# Substitutions at an antibody interface with SsrA-binding protein

The surface of SsrA-binding protein covered by this antibody Fv comprised a stretch of β-strands and the end of a helix, with their adjoining loops. The target came from bacteria of the candidate phyla.

Target sequence: MKKLVNKNRRAFYDYEIGDRYEAGMSLFGSEIKSIREGRVTLRGSFISIQGGEAFWKSGLIQPWEHMKQGTGHEDRRDRKLLLHKKELKKIIKAMDERGATIVPLALVLVRGRAKLQIAIAKGKKQYDKRHDLKEKDVKRRELAGSIRL

Starting Fv: VH: QVQLVQSGAEVKKPGASVKVSCKASGYTFTDHLYSWVRQAPGQGIEWMGWIYPRDGQLNYAQKVQGRVTMTTDRSTSTAYMDLRSLRSDDTAVYYCARGPSSTNLLQALLGAMDVWGQGTTVTVSS VL: DVVMTQSPLSLPVTLGQPASISCRSSQSLKKSYRNKKLNWFQQRPGQSPRRLIYKLSNRSSGVPDRFSGSGSGTDFTLKISRVEAEDVGFYYCMQLRLLLFTFGGGTKVEIK

In silico complex, binder last:
């Protein structure tokens, strides 16, 4: 049975959702513990293809307690996704041929293992420009400071 | 005037990092794909990566995977390329380039590198 | 990984004569957007590169019609119908299959 940990509700609003996939993840033990406590945020994260491999980027897994000073997992580190070879080929083909994007939909626990549900997606029309700007505003403020719109 | 203006020349020692900036003007920053290439002295052009700020997609060349980070800042209309653990063979002119306005990744890629920055010389020497 | 091989490496030309630059890919581009994932770039001495041709055969804005691109499968060609003095420099093909860009090694065009 799958247990829902977090759902990226923004993705269903911002994108037309196509084919869906369920990916394993390369995680540290501290990250798995945080996921089981629901300390995860998918909003503002995305899927990147690098060297024929898929990565979940900017996904938040809050730090685990009792981390040593200056060590431990980074809360938004890149996390490698574990997909079947044929699934990766289909995803890359969609991006390569149709310009599709890949979005995270949900994080679930399947028999105690964390899985990220992702989808091939196409952006909707720009009526939600303010939401896109808000997500980018957060990243910009972390890097550059205050911004006037 | 559509323009990309890059940061100035840098001299670095092996093991250091460099962060090159590429400031855009004259257009809406987020609807374009940004590419980074480099050219070692007397050599051809080598692609390093691209980033598409609209939806956050990016890709890096295998040769620099693990040492490079590409980012953008919409508030300053600036793209960045950060290259770490520098070696003497990273000595090159680094260029940024943007593609056409597009809300579609495929069209952004197909038309990539339409407008070019002036280049940034990075010298890595002991 | 796709490797792009250009020939010749150096191309001395006579003004007003045609020139042809070849680019060969290690893998076919026929299934990659019907060969259209190939662009051509020019770099004049001392300048940044500029895009000449994109999507196989489309000239960029401001590129004279003496430049044309063609090809299919693994073999691609940039032609200059009448070489002018301003055409001196390096020419690069670039493939963009599978979300990756790969440049060829370049061809130097010079006036003899």
């Amino acid at each position: 049975m799958k247990k829902l940990v977090n759902k990226n509700r923004r993705a269903f609003y911002d994108y037309e959702i196509g084919d869906r996939y369920e990916a394993g993840m390369s995680l540290f033990g501290s990250e798995i513990k945080s996921i089981r406590e629901g300390r995860v945020t998918l909003r503002g994260s995305f899927i990147s293809i690098q060297g024929g491999e898929a990565f979940w980027k900017s996904g938040l897994i809050q730090p685990w307690e009792h981390m040593k000073q200056g060590t431990g997992h980074e809360d938004r580190r890149d996390r490698k996704l574990l997909l079947h070879k044929k699934e990766l080929k289909k995803i890359i083909k969609a991006m390569d041929e149709r310009g599709a994007t890949i979005v995270p939909l949900a994080l679930v626990l399947v028999r105690g293992r964390a899985k990220l549900q992702i989808a091939i997606a196409k952006g909707k029309k720009q009526y939600d420009k303010r939401h896109d700007l808000k997500e980018k505003d957060v990243k910009r403020r972390e890097l550059a400071g205050s911004i006037r719109l | 005037q559509v323009q990309l203006v890059q940061s100035g020349a840098e001299v670095k020692k092996p093991g250091a990092s460099v962060k090159v900036s590429c400031k855009a003007s004259g257009y809406t920053f987020t609807d374009h794909l940004y590419s980074w290439v480099r050219q070692a002295p007397g050599q051809g052009i080598e692609w390093m990566g691209w980033i598409y700020p609209r939806d956050g997609q990016l890709n890096y060349a295998q040769k620099v995977q693990g040492r490079v980070t590409m980012t953008t800042d919409r508030s300053t209309s600036t793209a960045y390329m950060d290259l770490r653990s520098l070696r003497s063979d990273d000595t090159a002119v680094y260029y940024c380039a943007r593609g056409p306005s597009s809300t579609n990744l495929l069209q952004a890629l197909l038309g990539a590198m339409d407008v070019w920055g002036q280049g940034t010389t990075v010298t890595v020497s002991s | 990984d796709v490797v792009m091989t250009q020939s010749p490496l150096s191309l001395p030309v006579t003004l007003g004569q045609p020139a042809s630059i070849s680019c060969r890919s290690s893998q076919s581009l026929k299934k990659s957007y019907r060969n259209k994932k190939l662009n051509w770039f020019q770099q004049r001495p001392g300048q940044s590169p500029r895009r000449l041709i994109y999507k196989l055969s489309n000239r960029s804005s401001g590129v004279p019609d003496r430049f044309s691109g063609s090809g299919s499968g693994t073999d691609f060609t940039l032609k200059i119908s009448r070489v002018e003095a301003e055409d001196v420099g390096f020419y690069y093909c670039m493939q963009l299959r599978l979300l990756l860009f790969t440049f060829g090694g370049g061809t130097k065009v010079e006036i003899k």

All structures and outcomes described here were computed, and no affinity was measured. Binder residues are marked HC (heavy chain) or LC (light chain) and numbered sequentially along each chain; unmarked residues belong to the target.

On the strand side of the starting model, HC Gln57 hydrogen-bonded to Thr101 and the Ile47 backbone, HC Leu58 contacted Ser48, Gln50 and Lys57, and HC Gln65 bonded to Gln50. At the helix, HC Leu106 lay against Arg98 and LC Leu99 against Met95 and Asp96, while LC Lys37 and LC Leu98 also engaged Asp96. Each variant was compared with the baseline, the best design up to that point.

## HC Leu105 to Ile, LC Lys37 to Arg

HC Leu105 grazed Met95, Gly99 and Ala100, while LC Lys37 packed against Asp96, forming a salt bridge and bonding to its backbone. The variant came out ahead in the prediction and became the baseline. LC Arg37 kept both polar interactions, and HC Ile105 settled against Gly99. A closer fit to this loop may have helped, although neither substitution was tested alone.

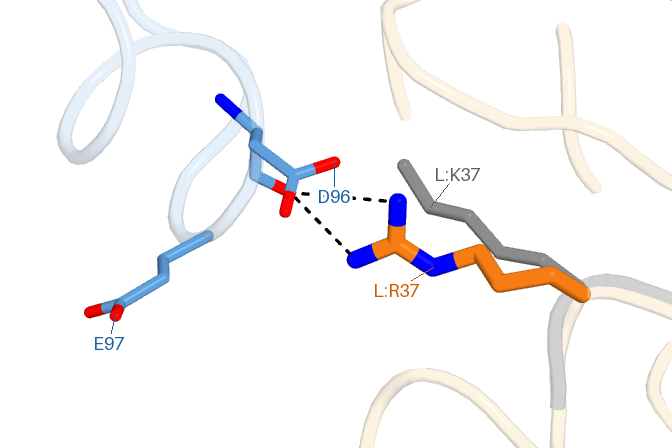
LC Lys37 to Arg near Asp96 and Glu97, with the old side chain gray, the new one orange and target residues blue. Here and below, any dashes link polar atoms that lie close in one sampled model; the text follows the consensus of the predictions, so the two can differ.

## HC Leu106 to Tyr, LC Leu98 to Arg

HC Leu106 rested on Arg98 and Gly99, and LC Leu98 on Asp96. Replacing them was predicted to be strongly deleterious. No reliable pose emerged, so crowding by the larger side chains remained a conjecture.

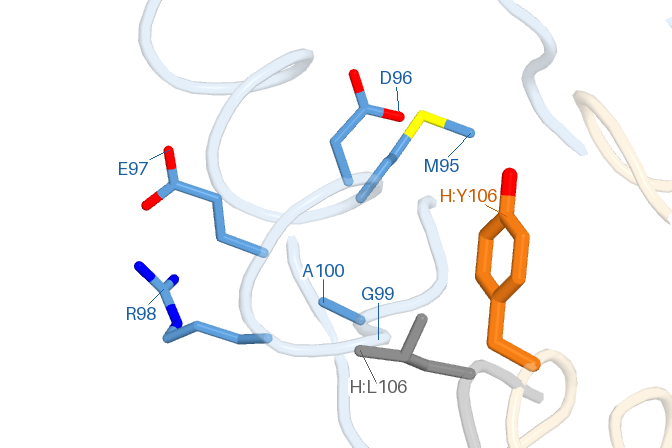
HC Leu106 to Tyr beside target residues Met95 through Ala100.

## HC Asp114 to Ala, LC Leu98 to Gly

HC Asp114 had no persistent target contact, whereas LC Leu98 touched Asp96. The pair was predicted to be neutral and was not retained. In a shifted pose, LC Gly98 bonded to Asp96 through its backbone, suggesting that the leucine side chain was dispensable.

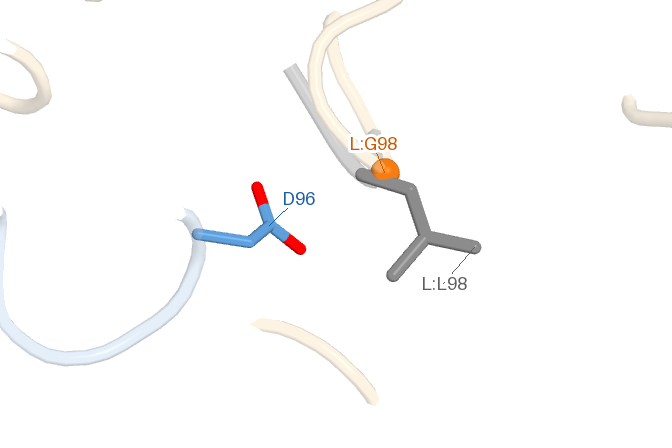
LC Leu98 to Gly beside Asp96, superposed in the new pose.

## HC Leu58 to Thr, HC Ile105 to Leu

HC Leu58 only brushed Lys57 in this baseline, and HC Ile105 packed against Gly99. The variant was inferior by the score. The pose moved and HC Thr58 hydrogen-bonded to Ser48 and Lys57, but HC Leu105 held no lasting contact and HC Leu106 left Arg98. The added bonds apparently failed to offset the lost packing.

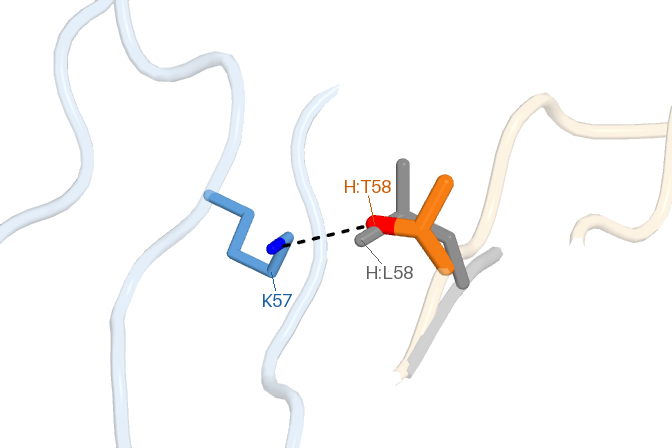
HC Leu58 to Thr beside Lys57, superposed in the new pose.

## HC Ile105 to Phe, LC Ser32 to Lys

HC Ile105 lay on Gly99, while LC Ser32 had no stable partner on the target. These substitutions were predicted to strengthen binding, and both were carried forward. HC Phe105 reached Met95 as well as Gly99, and HC Asn104 gained a bond to the Gly99 backbone. Since LC Lys32 remained unengaged, the broad aromatic ring was the likelier contributor.

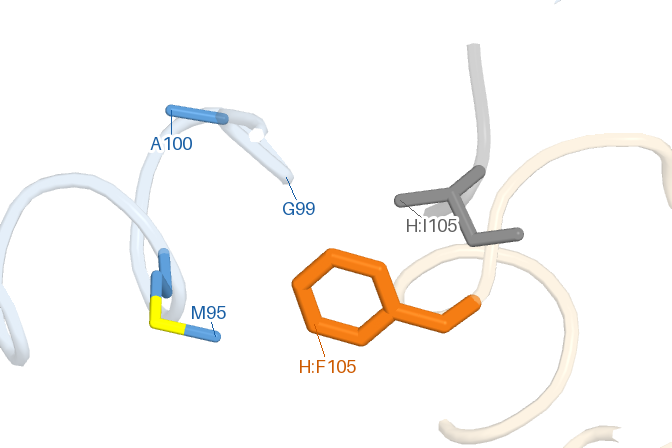
HC Ile105 to Phe with Met95, Gly99 and Ala100.

## HC Arg54 to Asn, HC Gln107 to Pro, LC Tyr33 to Asp

Of the original residues, only LC Tyr33 consistently touched the target, at Glu97. The variant came out about level in the prediction, leaving the baseline unchanged. None of the new residues engaged the target. LC Lys30 lost both its salt bridge to Glu97 and its proximity to the like-charged Lys93, effects that may have partly cancelled.

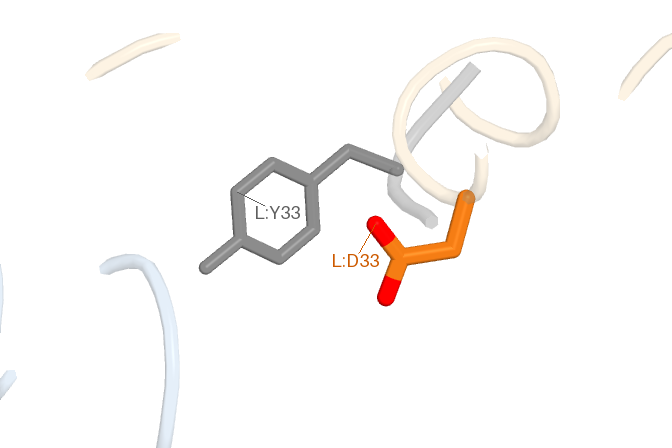
LC Tyr33 to Asp, superposed in the new pose.

## HC Asn104 to Gln, LC Leu99 to Trp

HC Asn104 bonded to the Gly99 backbone; LC Leu99 packed against Met95 and Asp96, with a backbone bond to the latter. By the model, the variant was far less likely to bind. It could not be placed with confidence, perhaps because the bulky indole or the longer amide disturbed a close fit.

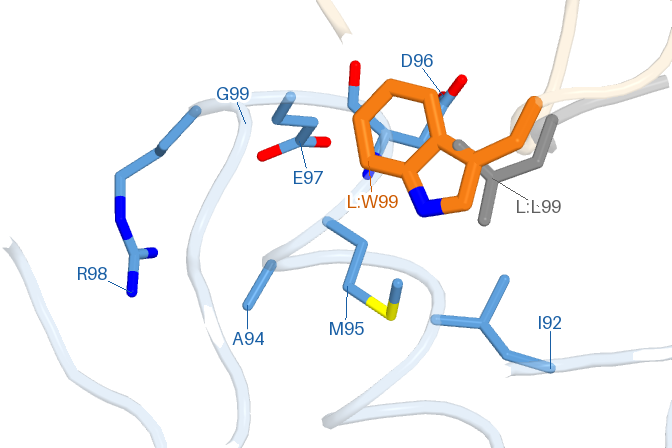
LC Leu99 to Trp, overlaid on the earlier pose near Ile92, Met95 and Asp96.

## HC Leu58 to Phe, LC Tyr33 to Asp

HC Leu58 lay against Gln50 and Lys57, and LC Tyr33 against Glu97. This pair fell far behind in the prediction. HC Phe58 formed backbone bonds with Ile49 and Gly51 in a displaced pose, HC Gln57 lost Phe46 and Ile47, and LC Asp33 was disengaged. Because that aspartate had been tolerated earlier, the phenyl ring was the more probable cause.

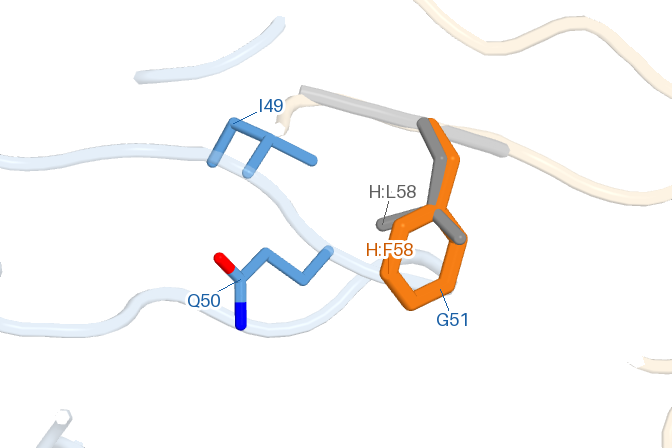
HC Leu58 to Phe with Ile49, Gln50 and Gly51, superposed in the new pose.

## HC Asp55 to Glu, HC Leu106 to Gln, LC Arg37 to Lys

HC Asp55 skimmed Phe46, HC Leu106 covered Asp96, Arg98 and Gly99, and LC Arg37 paired with Asp96. The combination was predicted to weaken binding. Both charge-conserving substitutions preserved their contacts. HC Gln106 bonded to the Asp96 backbone but packed only against Gly99, and HC Asn104 lost its bond there, suggesting that leucine fitted the helix end better.

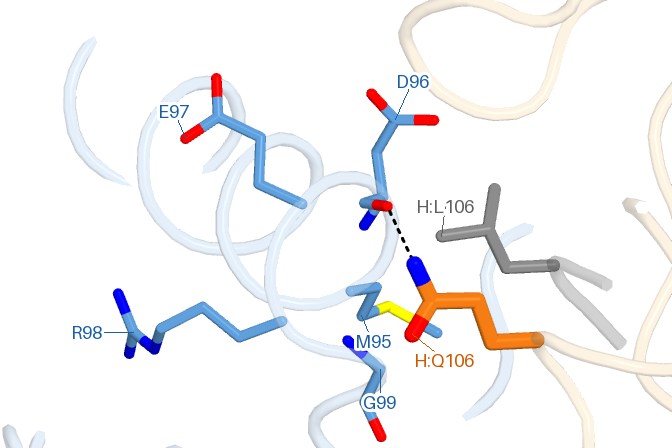
HC Leu106 to Gln beside target residues Met95 through Gly99.

## HC Phe105 to Tyr, HC Gln107 to Ser, LC Leu98 to Gly

HC Phe105 contacted Met95 and Gly99, HC Gln107 had no regular partner, and LC Leu98 touched Ile92 while its backbone bonded to Asp96. The set was predicted to be beneficial and became the baseline. HC Tyr105 additionally packed against Ala100 and hydrogen-bonded to its backbone; LC Gly98 kept the Asp96 bond, and HC Ser107 stayed free. Tyrosine plausibly added a polar anchor without sacrificing ring packing, although its effect was not isolated.

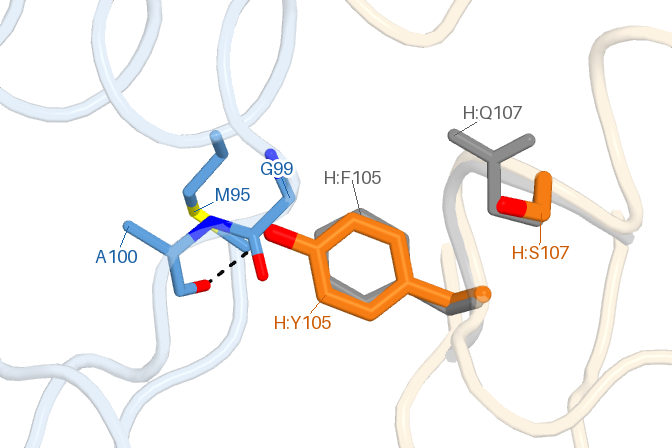
HC Phe105 to Tyr and HC Gln107 to Ser with Met95, Gly99 and Ala100.

## HC Tyr105 to Asp, HC Leu106 to Phe, LC Tyr33 to Thr

HC Tyr105 and HC Leu106 together covered Met95 through Ala100, and LC Tyr33 touched Glu97. The variant was markedly inferior by the score and yielded no trustworthy pose. Exchanging a packed ring for a carboxylate near an acidic helix end was one possible cause.

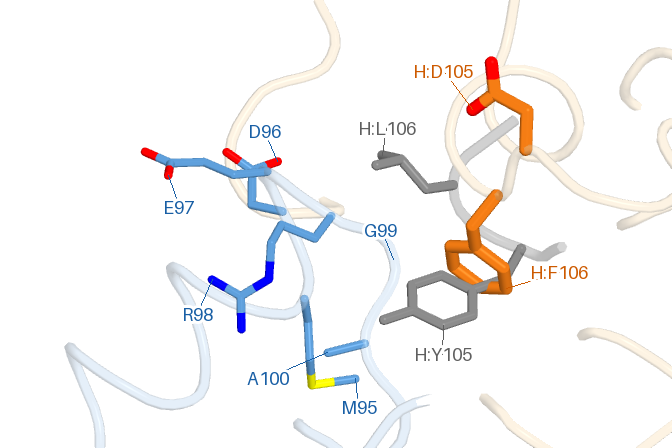
HC Tyr105 to Asp and HC Leu106 to Phe, overlaid on the earlier pose beside Met95 through Ala100.

## LC Lys30 to Ala, LC Leu99 to Thr

LC Lys30 formed a salt bridge with Glu97 close to Lys93, while LC Leu99 contacted Ile49, Met95 and Asp96. The substitutions were predicted to weaken binding greatly. LC Ala30 lost contact and LC Thr99 scarcely reached Met95 and Asp96. Since LC Lys32 took over the Glu97 salt bridge, the missing hydrophobic packing probably mattered more.

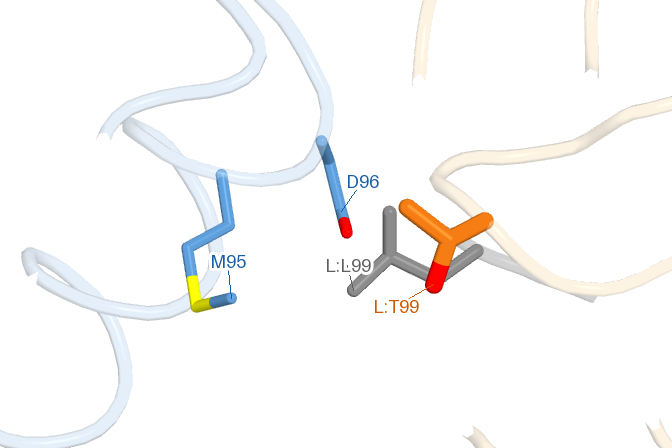
LC Leu99 to Thr with Met95 and Asp96, superposed in the new pose.

## HC Gly56 to Val, HC Gln57 to Asn

HC Gly56 lightly touched Phe46 and Lys57; HC Gln57 lay across Phe46 and Ser48 and bonded to the Ile47 backbone. The prediction put this variant far behind. HC Val56 packed against Phe46, but HC Asn57 only grazed Ile47 and Met95, and HC Leu58 left Lys57. The shorter amide seemed unable to reach its backbone partner.

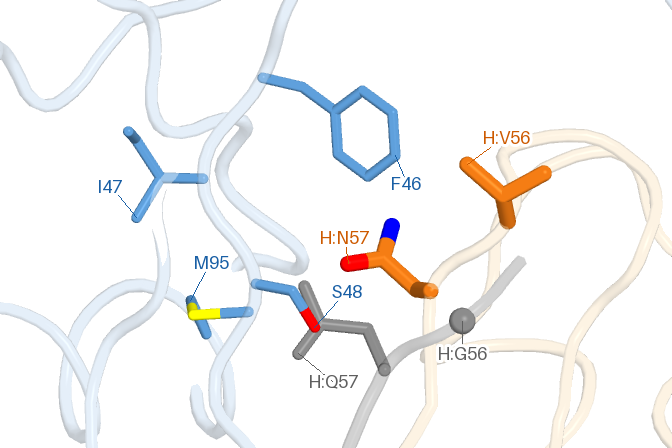
HC Gly56 to Val and HC Gln57 to Asn with Phe46, Ile47, Ser48 and Met95.

## HC Asp55 to Tyr, HC Leu58 to Tyr, LC Gly98 to Glu

HC Asp55 brushed Phe46, HC Leu58 rested on Gln50 and Lys57, and the LC Gly98 backbone bonded to Asp96. Together the substitutions were predicted to be highly deleterious. The pose changed, with HC Tyr55 reaching Tyr15 and Gly123, and HC Tyr58 meeting Phe46, Lys57 and Ser58. Bonds to the Ile47 and Gly51 backbones disappeared, and LC Glu98 sat near Asp96. Displacement and charge repulsion may both have contributed.

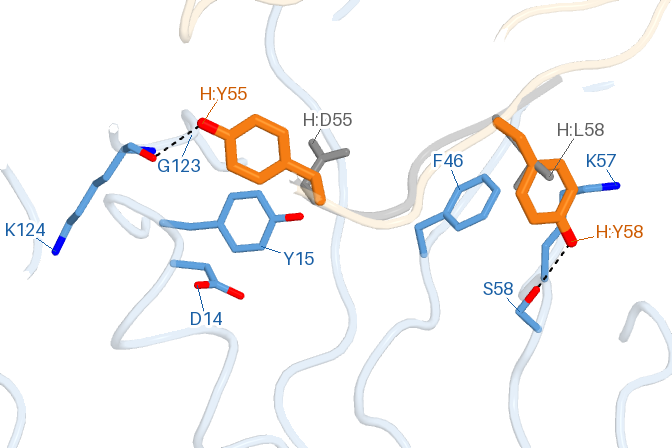
HC Asp55 to Tyr and HC Leu58 to Tyr, superposed in the new pose near Tyr15, Phe46, Lys57, Ser58 and Gly123.

## HC Leu58 to Phe, LC Tyr33 to Asn

HC Leu58 contacted Gln50 and Lys57, and LC Tyr33 lay against Glu97. The model rated the variant much less likely to bind. HC Phe58 retained only Gln50, LC Asn33 was disengaged, and HC Tyr60 lost its backbone bond with Gly51. The ring again appeared to disturb neighbouring contacts, despite new salt bridges from LC Arg34 to Asp96 and Glu97.

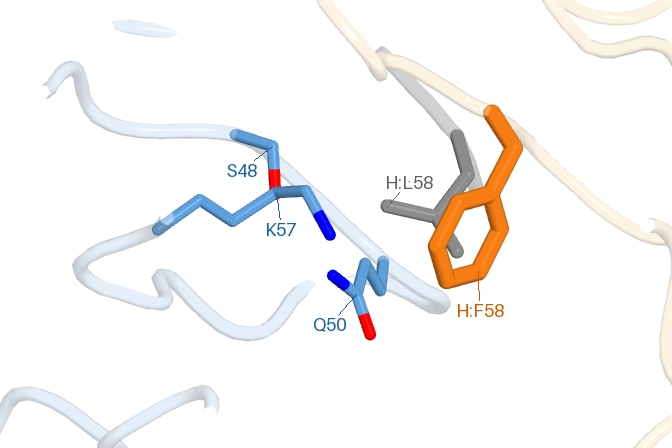
HC Leu58 to Phe with Ser48, Gln50 and Lys57.

## LC Tyr33 to Ile, LC Gly98 to Gln

LC Tyr33 packed against Glu97, and LC Gly98 bonded to Asp96 through its backbone. By the score, the variant was far inferior. LC Ile33 hardly reached Glu97, but LC Gln98 kept the bond and HC Tyr105 gained one to the Met95 backbone. These modest changes did not explain so large a decline.

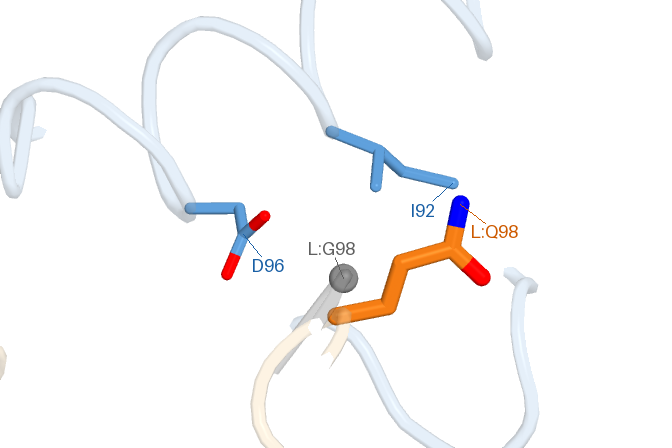
LC Gly98 to Gln with Ile92 and Asp96.

## The resulting design and the target's preferences

The best design overall was the baseline established when HC Tyr105 was introduced. Relative to the start, it carried HC Leu105 to Tyr, HC Gln107 to Ser, LC Ser32 to Lys, LC Lys37 to Arg and LC Leu98 to Gly. It came out far ahead of the starting Fv in the prediction, with a confidently modelled interface.

Final Fv: VH: QVQLVQSGAEVKKPGASVKVSCKASGYTFTDHLYSWVRQAPGQGIEWMGWIYPRDGQLNYAQKVQGRVTMTTDRSTSTAYMDLRSLRSDDTAVYYCARGPSSTNYLSALLGAMDVWGQGTTVTVSS VL: DVVMTQSPLSLPVTLGQPASISCRSSQSLKKKYRNKRLNWFQQRPGQSPRRLIYKLSNRSSGVPDRFSGSGSGTDFTLKISRVEAEDVGFYYCMQLRGLLFTFGGGTKVEIK

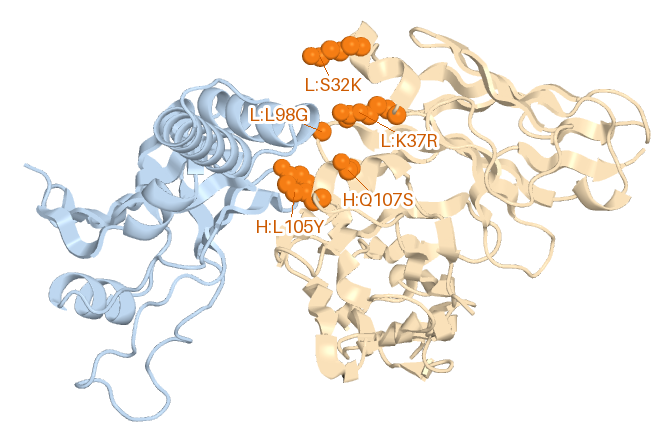
The final complex, with the target pale blue, the binder pale orange and side chains differing from the start as orange spheres.

At the helix end and its loop, the predictions favored an aromatic residue at HC 105, preferably tyrosine, flanked by the hydrogen-bonding HC Asn104 and the aliphatic HC Leu106. They also favored hydrophobic LC Leu99 against Ile49 and Met95, and positive partners for Asp96 and Glu97, supplied by LC Arg37 and LC Lys30. LC 98 could bond through its backbone alone, so glycine sufficed. Along the strands, they favored the reach of HC Gln57 and the moderate bulk of HC Leu58, with HC Asn59 and HC Tyr60 bonded to Gly51.

The predictions disfavored variants with aromatic residues at HC 58 or HC 106, tryptophan or threonine at LC 99, aspartate at HC 105, a shortened HC 57, or long polar side chains at LC 98. Replacing LC Tyr33 was tolerated once but never accompanied a gain. Because substitutions always came in combination, these preferences remained inferences. Across the series, new contacts seldom paid off when established packing and backbone bonds were lost.